The target is a DUF6894 domain-containing protein from Mesorhizobium.

Target sequence: MLRFHFDLAYGGDVYHDAMGTALPDVKKAKDRAFEIVSKLVEKKCQDIACTVRDANGKRLMQITVDGDQTQIGTLPNRAR

Starting nanobody, numbered sequentially along its chain: QVQLVESGGGVVQPGRSLRLSCAASGSLNNILIMGWYRQAPGKQRELVASIKVITRKINYADSVKGRFTISRDNSKNTMYLQMNSLKPEDTAVYYCYALKYDTTYGPDDGEYDYWGQGTQVTVSS

Every structure and outcome here is a computed prediction, not a laboratory measurement.

Trial 1. Are T104S and P107E, both in CDR3, bad news for predicted binding?

Result: No, they are good news, and this variant becomes the working design. The starting nanobody cannot be placed reliably on the target. Now its Ser104 grazes target Lys27, while Glu107 finds no stable partner, so these contacts hardly explain the gain.

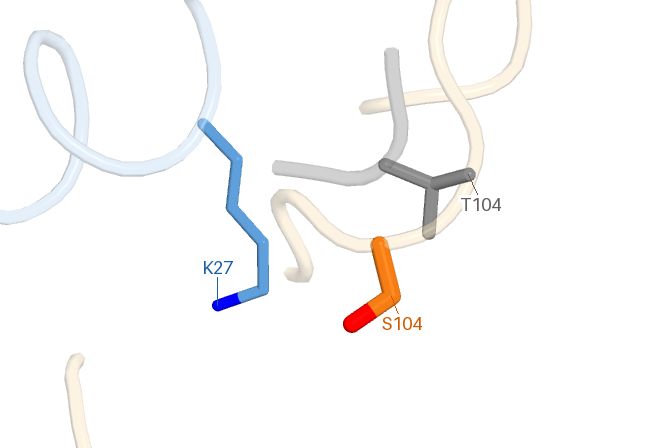
T104S beside target Lys27, with the old side chain gray, the new one orange and the target blue. In every panel, a dashed line is a polar contact in that particular model; a bond that most other predictions lack is treated as absent in the text.

Trial 2. Should the variant with L32V in CDR1 and T103N in CDR3 be expected to bind worse than the working design?

Result: Yes, far worse. Binder Leu32 normally rests against target Ile72, while Thr103 lies against target Lys30 and hydrogen-bonds to Asp31. The variant has no dependable binding position, and either the shorter valine or the more polar asparagine could be responsible.

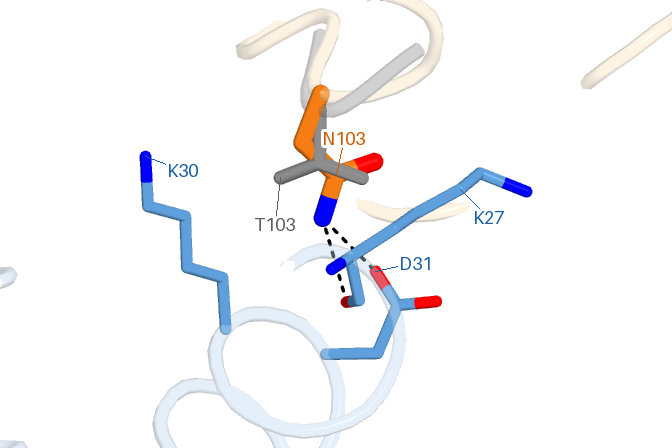
T103N with target Lys27, Lys30 and Asp31.

Trial 3. Is the predicted effect of I54E in CDR2 and D109E in CDR3 on affinity positive, negative or null?

Result: Strongly negative. Before the edits, binder Ile54 brushes target Phe34, Val37, Val41, Val65 and Thr70, and binder Asp109 forms a salt bridge with target Lys30. Afterwards, no convincing complex forms. A charge on that mostly hydrophobic patch is a plausible cause, though the edits are not separated.

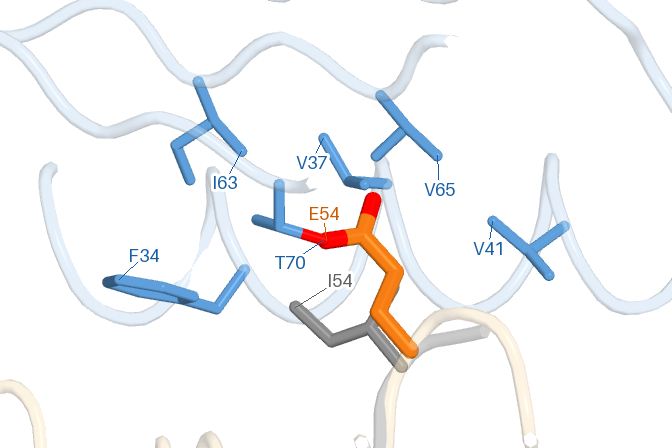
I54E, overlaid on the earlier pose, with target Phe34, Val37, Val41, Ile63, Val65 and Thr70.

Trial 4. What consequence do the CDR2 edits R56K and K57N have for modelled binding?

Result: It weakens. Binder position 56 loses a faint contact with target Glu42. Binder Asn57 still touches target Asp68, but a neutral amide cannot keep lysine's salt bridge, which is probably the greater loss.

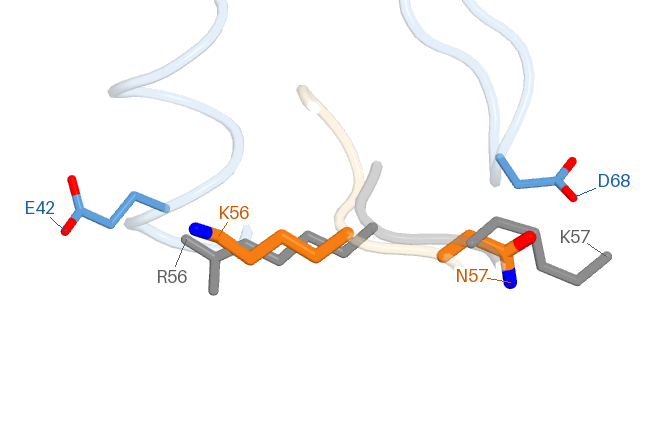
R56K and K57N with target Glu42 and Asp68.

Trial 5. Is T103H, on its own, bad news for predicted binding?

Result: Yes, very bad news. Without threonine against target Lys30 and Asp31, the binder's placement becomes uncertain. A histidine ring may be too bulky to sit this close to the target helix.

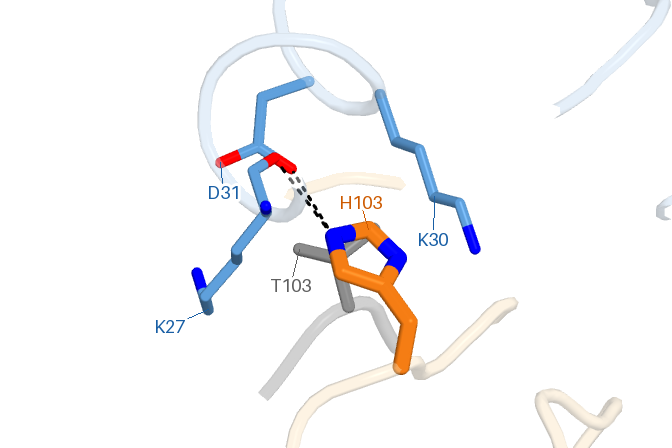
T103H with target Lys27, Lys30 and Asp31.

Trial 6. Is the I54V variant expected to bind worse than the working design?

Result: Yes, much worse. Valine is just one carbon smaller, yet the binder no longer docks reliably. Ile54 only just reaches the target's hydrophobic patch around Phe34, so length seems to matter along with nonpolar character.

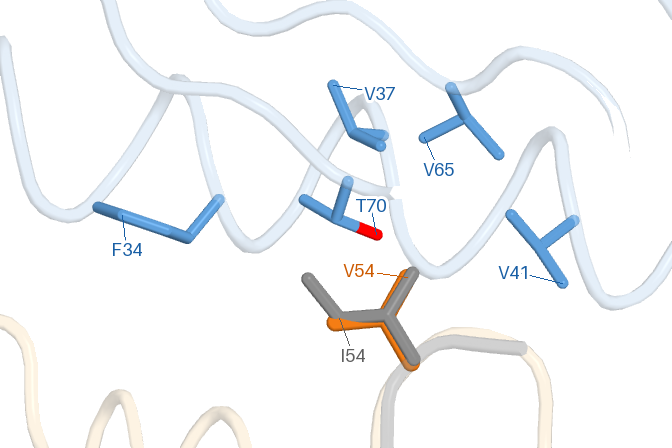
I54V with target Phe34, Val37, Val41, Val65 and Thr70.

Trial 7. Is the effect of Y105D, in CDR3, on computed affinity positive, negative or null?

Result: Positive, and the edit joins the working design. Tyr105 has no lasting contact, whereas Asp105 hydrogen-bonds to the backbone of target Val26 and Lys27. They begin a helix, where exposed backbone NH groups suit a carboxylate, which may outweigh lying against the like-charged target Asp25. Target Lys30 also gains hydrogen bonds to the backbone of binder Ser104 and Gly106, and packing with binder Asp109. Binder Asn29 loses its hydrogen bond to target Asp31.

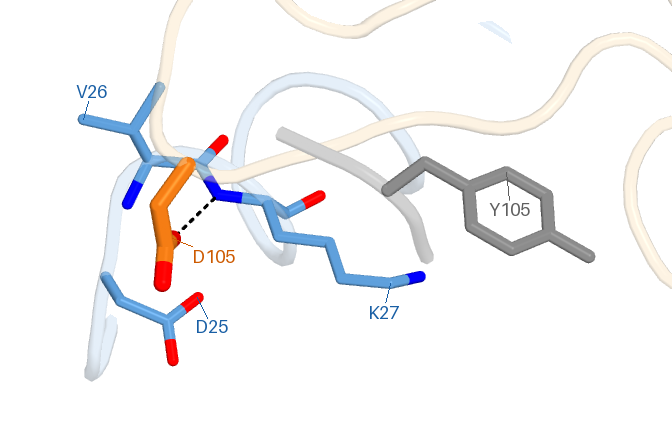
Y105D, with the two binders superimposed, beside target Asp25, Val26 and Lys27.

Trial 8. What do the CDR3 edits Y101L and D105G do to predicted binding?

Result: It becomes far weaker. The edits remove both the ring that sits against target Phe34, Met61 and Ile72 and the carboxylate at the start of the target helix. Either loss could explain why the variant finds no settled position.

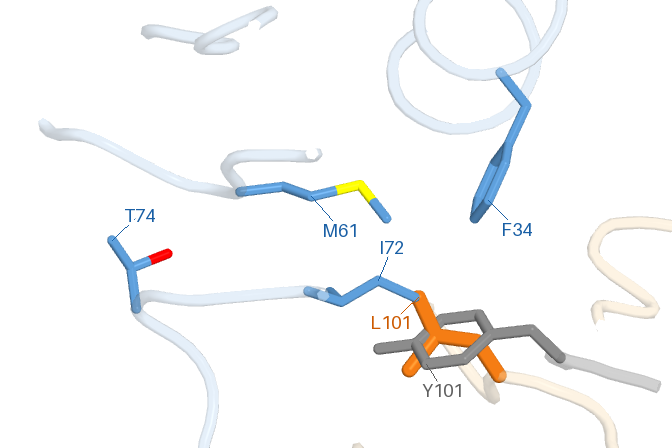
Y101L with target Phe34, Met61, Ile72 and Thr74.

Trial 9. Are I31L in CDR1 and D102E in CDR3 bad news for modelled binding?

Result: No, they are good news, and both enter the working design. Neither position touches the target consistently, before or after, so contacts do not explain the gain. The edits might adjust how the loops present the binder's neighboring Leu32, Tyr101 and Thr103.

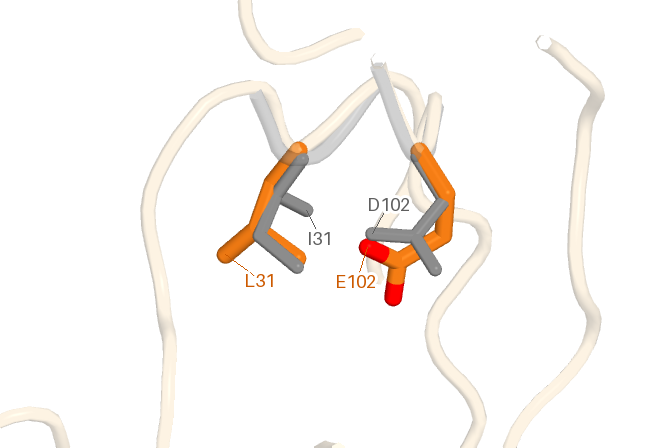
I31L and D102E, with no target residue near enough to draw.

Trial 10. Should we expect the variant with N30D in CDR1 and Y101S to bind worse than the working design?

Result: Yes, far worse. Binder Asn30 hydrogen-bonds to target Asp31 and leans on Phe34, so aspartate here could bring two negative charges together. Serine, meanwhile, is too small to cover target Phe34, Met61 and Ile72 as tyrosine does. Both edits may contribute to the loss of a well-defined complex.

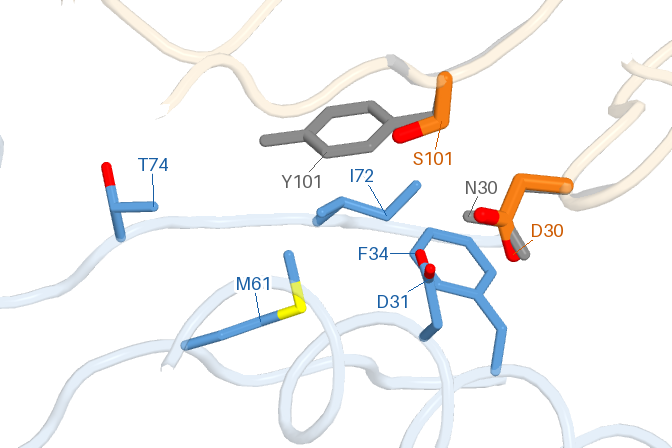
N30D and Y101S, overlaid on the earlier pose, with target Asp31, Phe34, Met61, Ile72 and Thr74.

Trial 11. Do T55K in CDR2 and G106A in CDR3 have a positive, negative or null effect on predicted affinity?

Result: Strongly negative. Where Thr55 rests on target Asp68, Lys55 reaches target Val41 and Val65 and hydrogen-bonds to the Gly67 backbone. However, binder Ile54 loses its packing against target Phe34, and Ala106 merely skims target Lys30, without glycine's backbone hydrogen bond. The new contacts apparently fail to repay those lost.

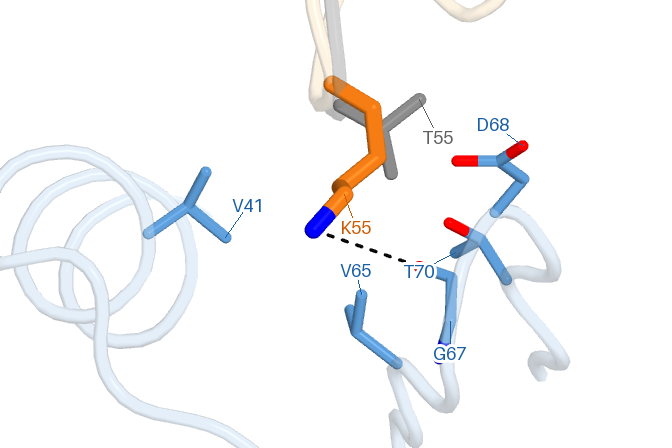
T55K with target Val41, Val65, Gly67, Asp68 and Thr70.

Trial 12. What consequence do L32F and Y101P have for computed binding?

Result: It weakens sharply. Both original residues touch target Ile72, and the variant cannot be positioned with confidence. Phenylalanine may crowd that spot, while proline removes tyrosine's broad packing surface and may distort CDR3.

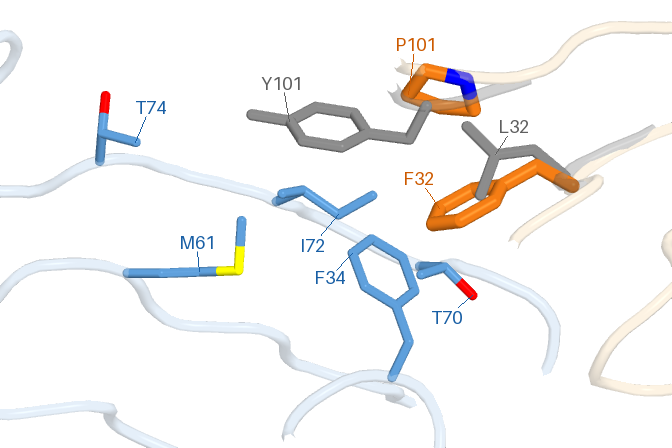
L32F and Y101P, overlaid on the earlier pose, with target Phe34, Met61, Thr70, Ile72 and Thr74.

Trial 13. Are K57T and T103L bad news for predicted binding?

Result: Yes, they are. Thr57 stays against target Asp68 but has no salt bridge. Leu103 lies against target Lys30 and Asp31, without threonine's hydrogen bonds to Lys27 and Asp31. Binder Asp105 also stops packing against target Asp25. A new salt bridge from binder Lys52 to target Asp68, and contact between binder Arg56 and target Glu42, seem insufficient compensation.

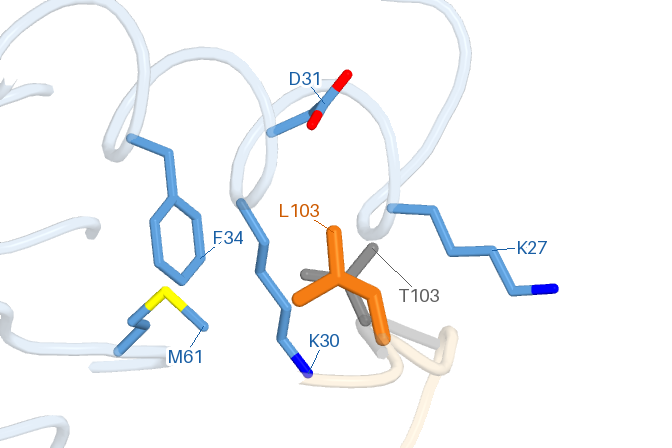
T103L with target Lys27, Lys30, Asp31, Phe34 and Met61.

Trial 14. Is the variant with S104D and D109E predicted to bind worse than the working design?

Result: Yes, worse. Target Lys30 keeps its hydrogen bond to the binder's backbone at 104 and its salt bridge to 109, and binder Thr103 gains contact with target Phe34. But Glu109 lacks aspartate's packing against target Thr74, and binder Asp105 leaves target Asp25 and loses its bond to the Lys27 backbone. The loop appears to shift, loosening its hold on the start of the helix.

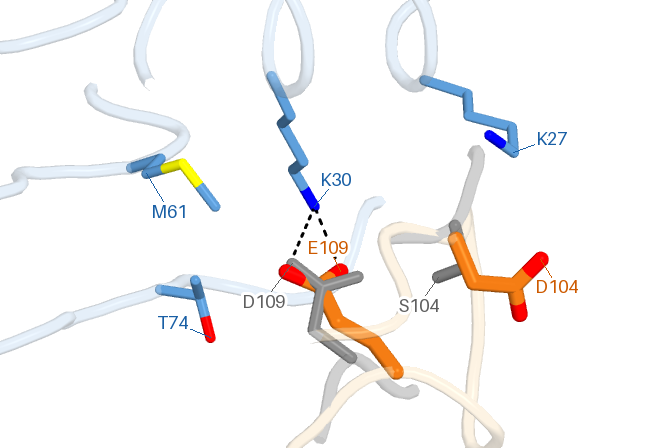
S104D and D109E with target Lys27, Lys30, Met61 and Thr74.

Trial 15. Is the effect of L32Y alone on modelled affinity positive, negative or null?

Result: Strongly negative. Replacing the leucine that meets target Ile72 leaves no reliable docking arrangement. Together with the paired valine and phenylalanine edits, this suggests that the spot suits leucine's particular size and shape.

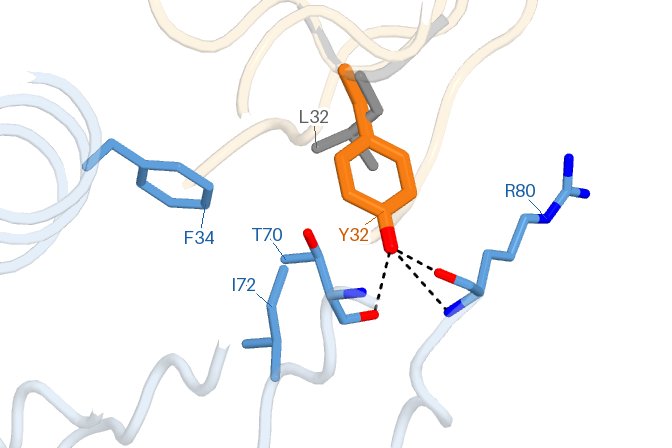
L32Y with target Phe34, Thr70, Ile72 and Arg80.

Trial 16. What does T103D do to predicted binding?

Result: It becomes much weaker. Thr103 hydrogen-bonds to both target Lys27 and Asp31, and with aspartate the complex is no longer well defined. Nearby target Lys27 and Lys30 might seem to invite an acid, but Asp31 probably repels it. A hydroxyl can donate and accept hydrogen bonds, which suits such mixed charges.

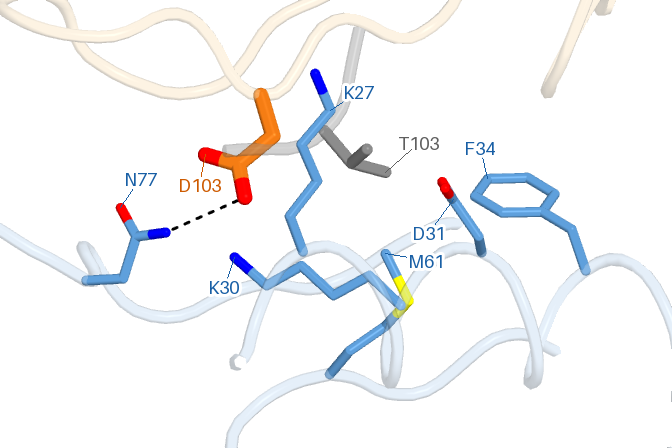
T103D with target Lys27, Lys30, Asp31, Phe34, Met61 and Asn77.

The best design overall is the working design from trial 9, carrying I31L, D102E, T104S, Y105D and P107E. It is predicted to bind far better than the start, with moderate confidence in its modelled interface.

Final sequence: QVQLVESGGGVVQPGRSLRLSCAASGSLNNLLIMGWYRQAPGKQRELVASIKVITRKINYADSVKGRFTISRDNSKNTMYLQMNSLKPEDTAVYYCYALKYETSDGEDDGEYDYWGQGTQVTVSS

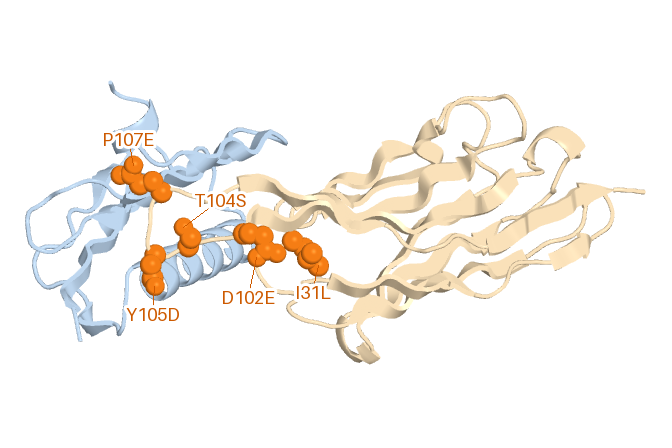
The final complex, with the target pale blue, the binder pale orange and side chains that differ from the start as orange spheres.

The predictions favor a binder that covers the target's Phe34, Met61 and Ile72 with closely fitted side chains: leucine at 32, isoleucine at 54 and tyrosine at 101. Single edits support the first two, while Tyr101 is only ever changed alongside another residue.

Along the target's charged helix, they favor a small hydroxyl-bearing threonine at binder position 103 and an aspartate at 105 to meet the exposed backbone. Target Lys30 is held by binder Asp109 and the backbones of Ser104 and Gly106. Paired edits also point, less firmly, to keeping the binder's neutral Asn30 beside target Asp31, and its short Thr55 and positive Lys57 beside target Asp68.

They argue against aromatic rings at binder position 32, a shorter or charged side chain at 54, bulk or negative charge at 103, and edits that add contacts while disturbing those at target Phe34, Lys30 or the start of the helix.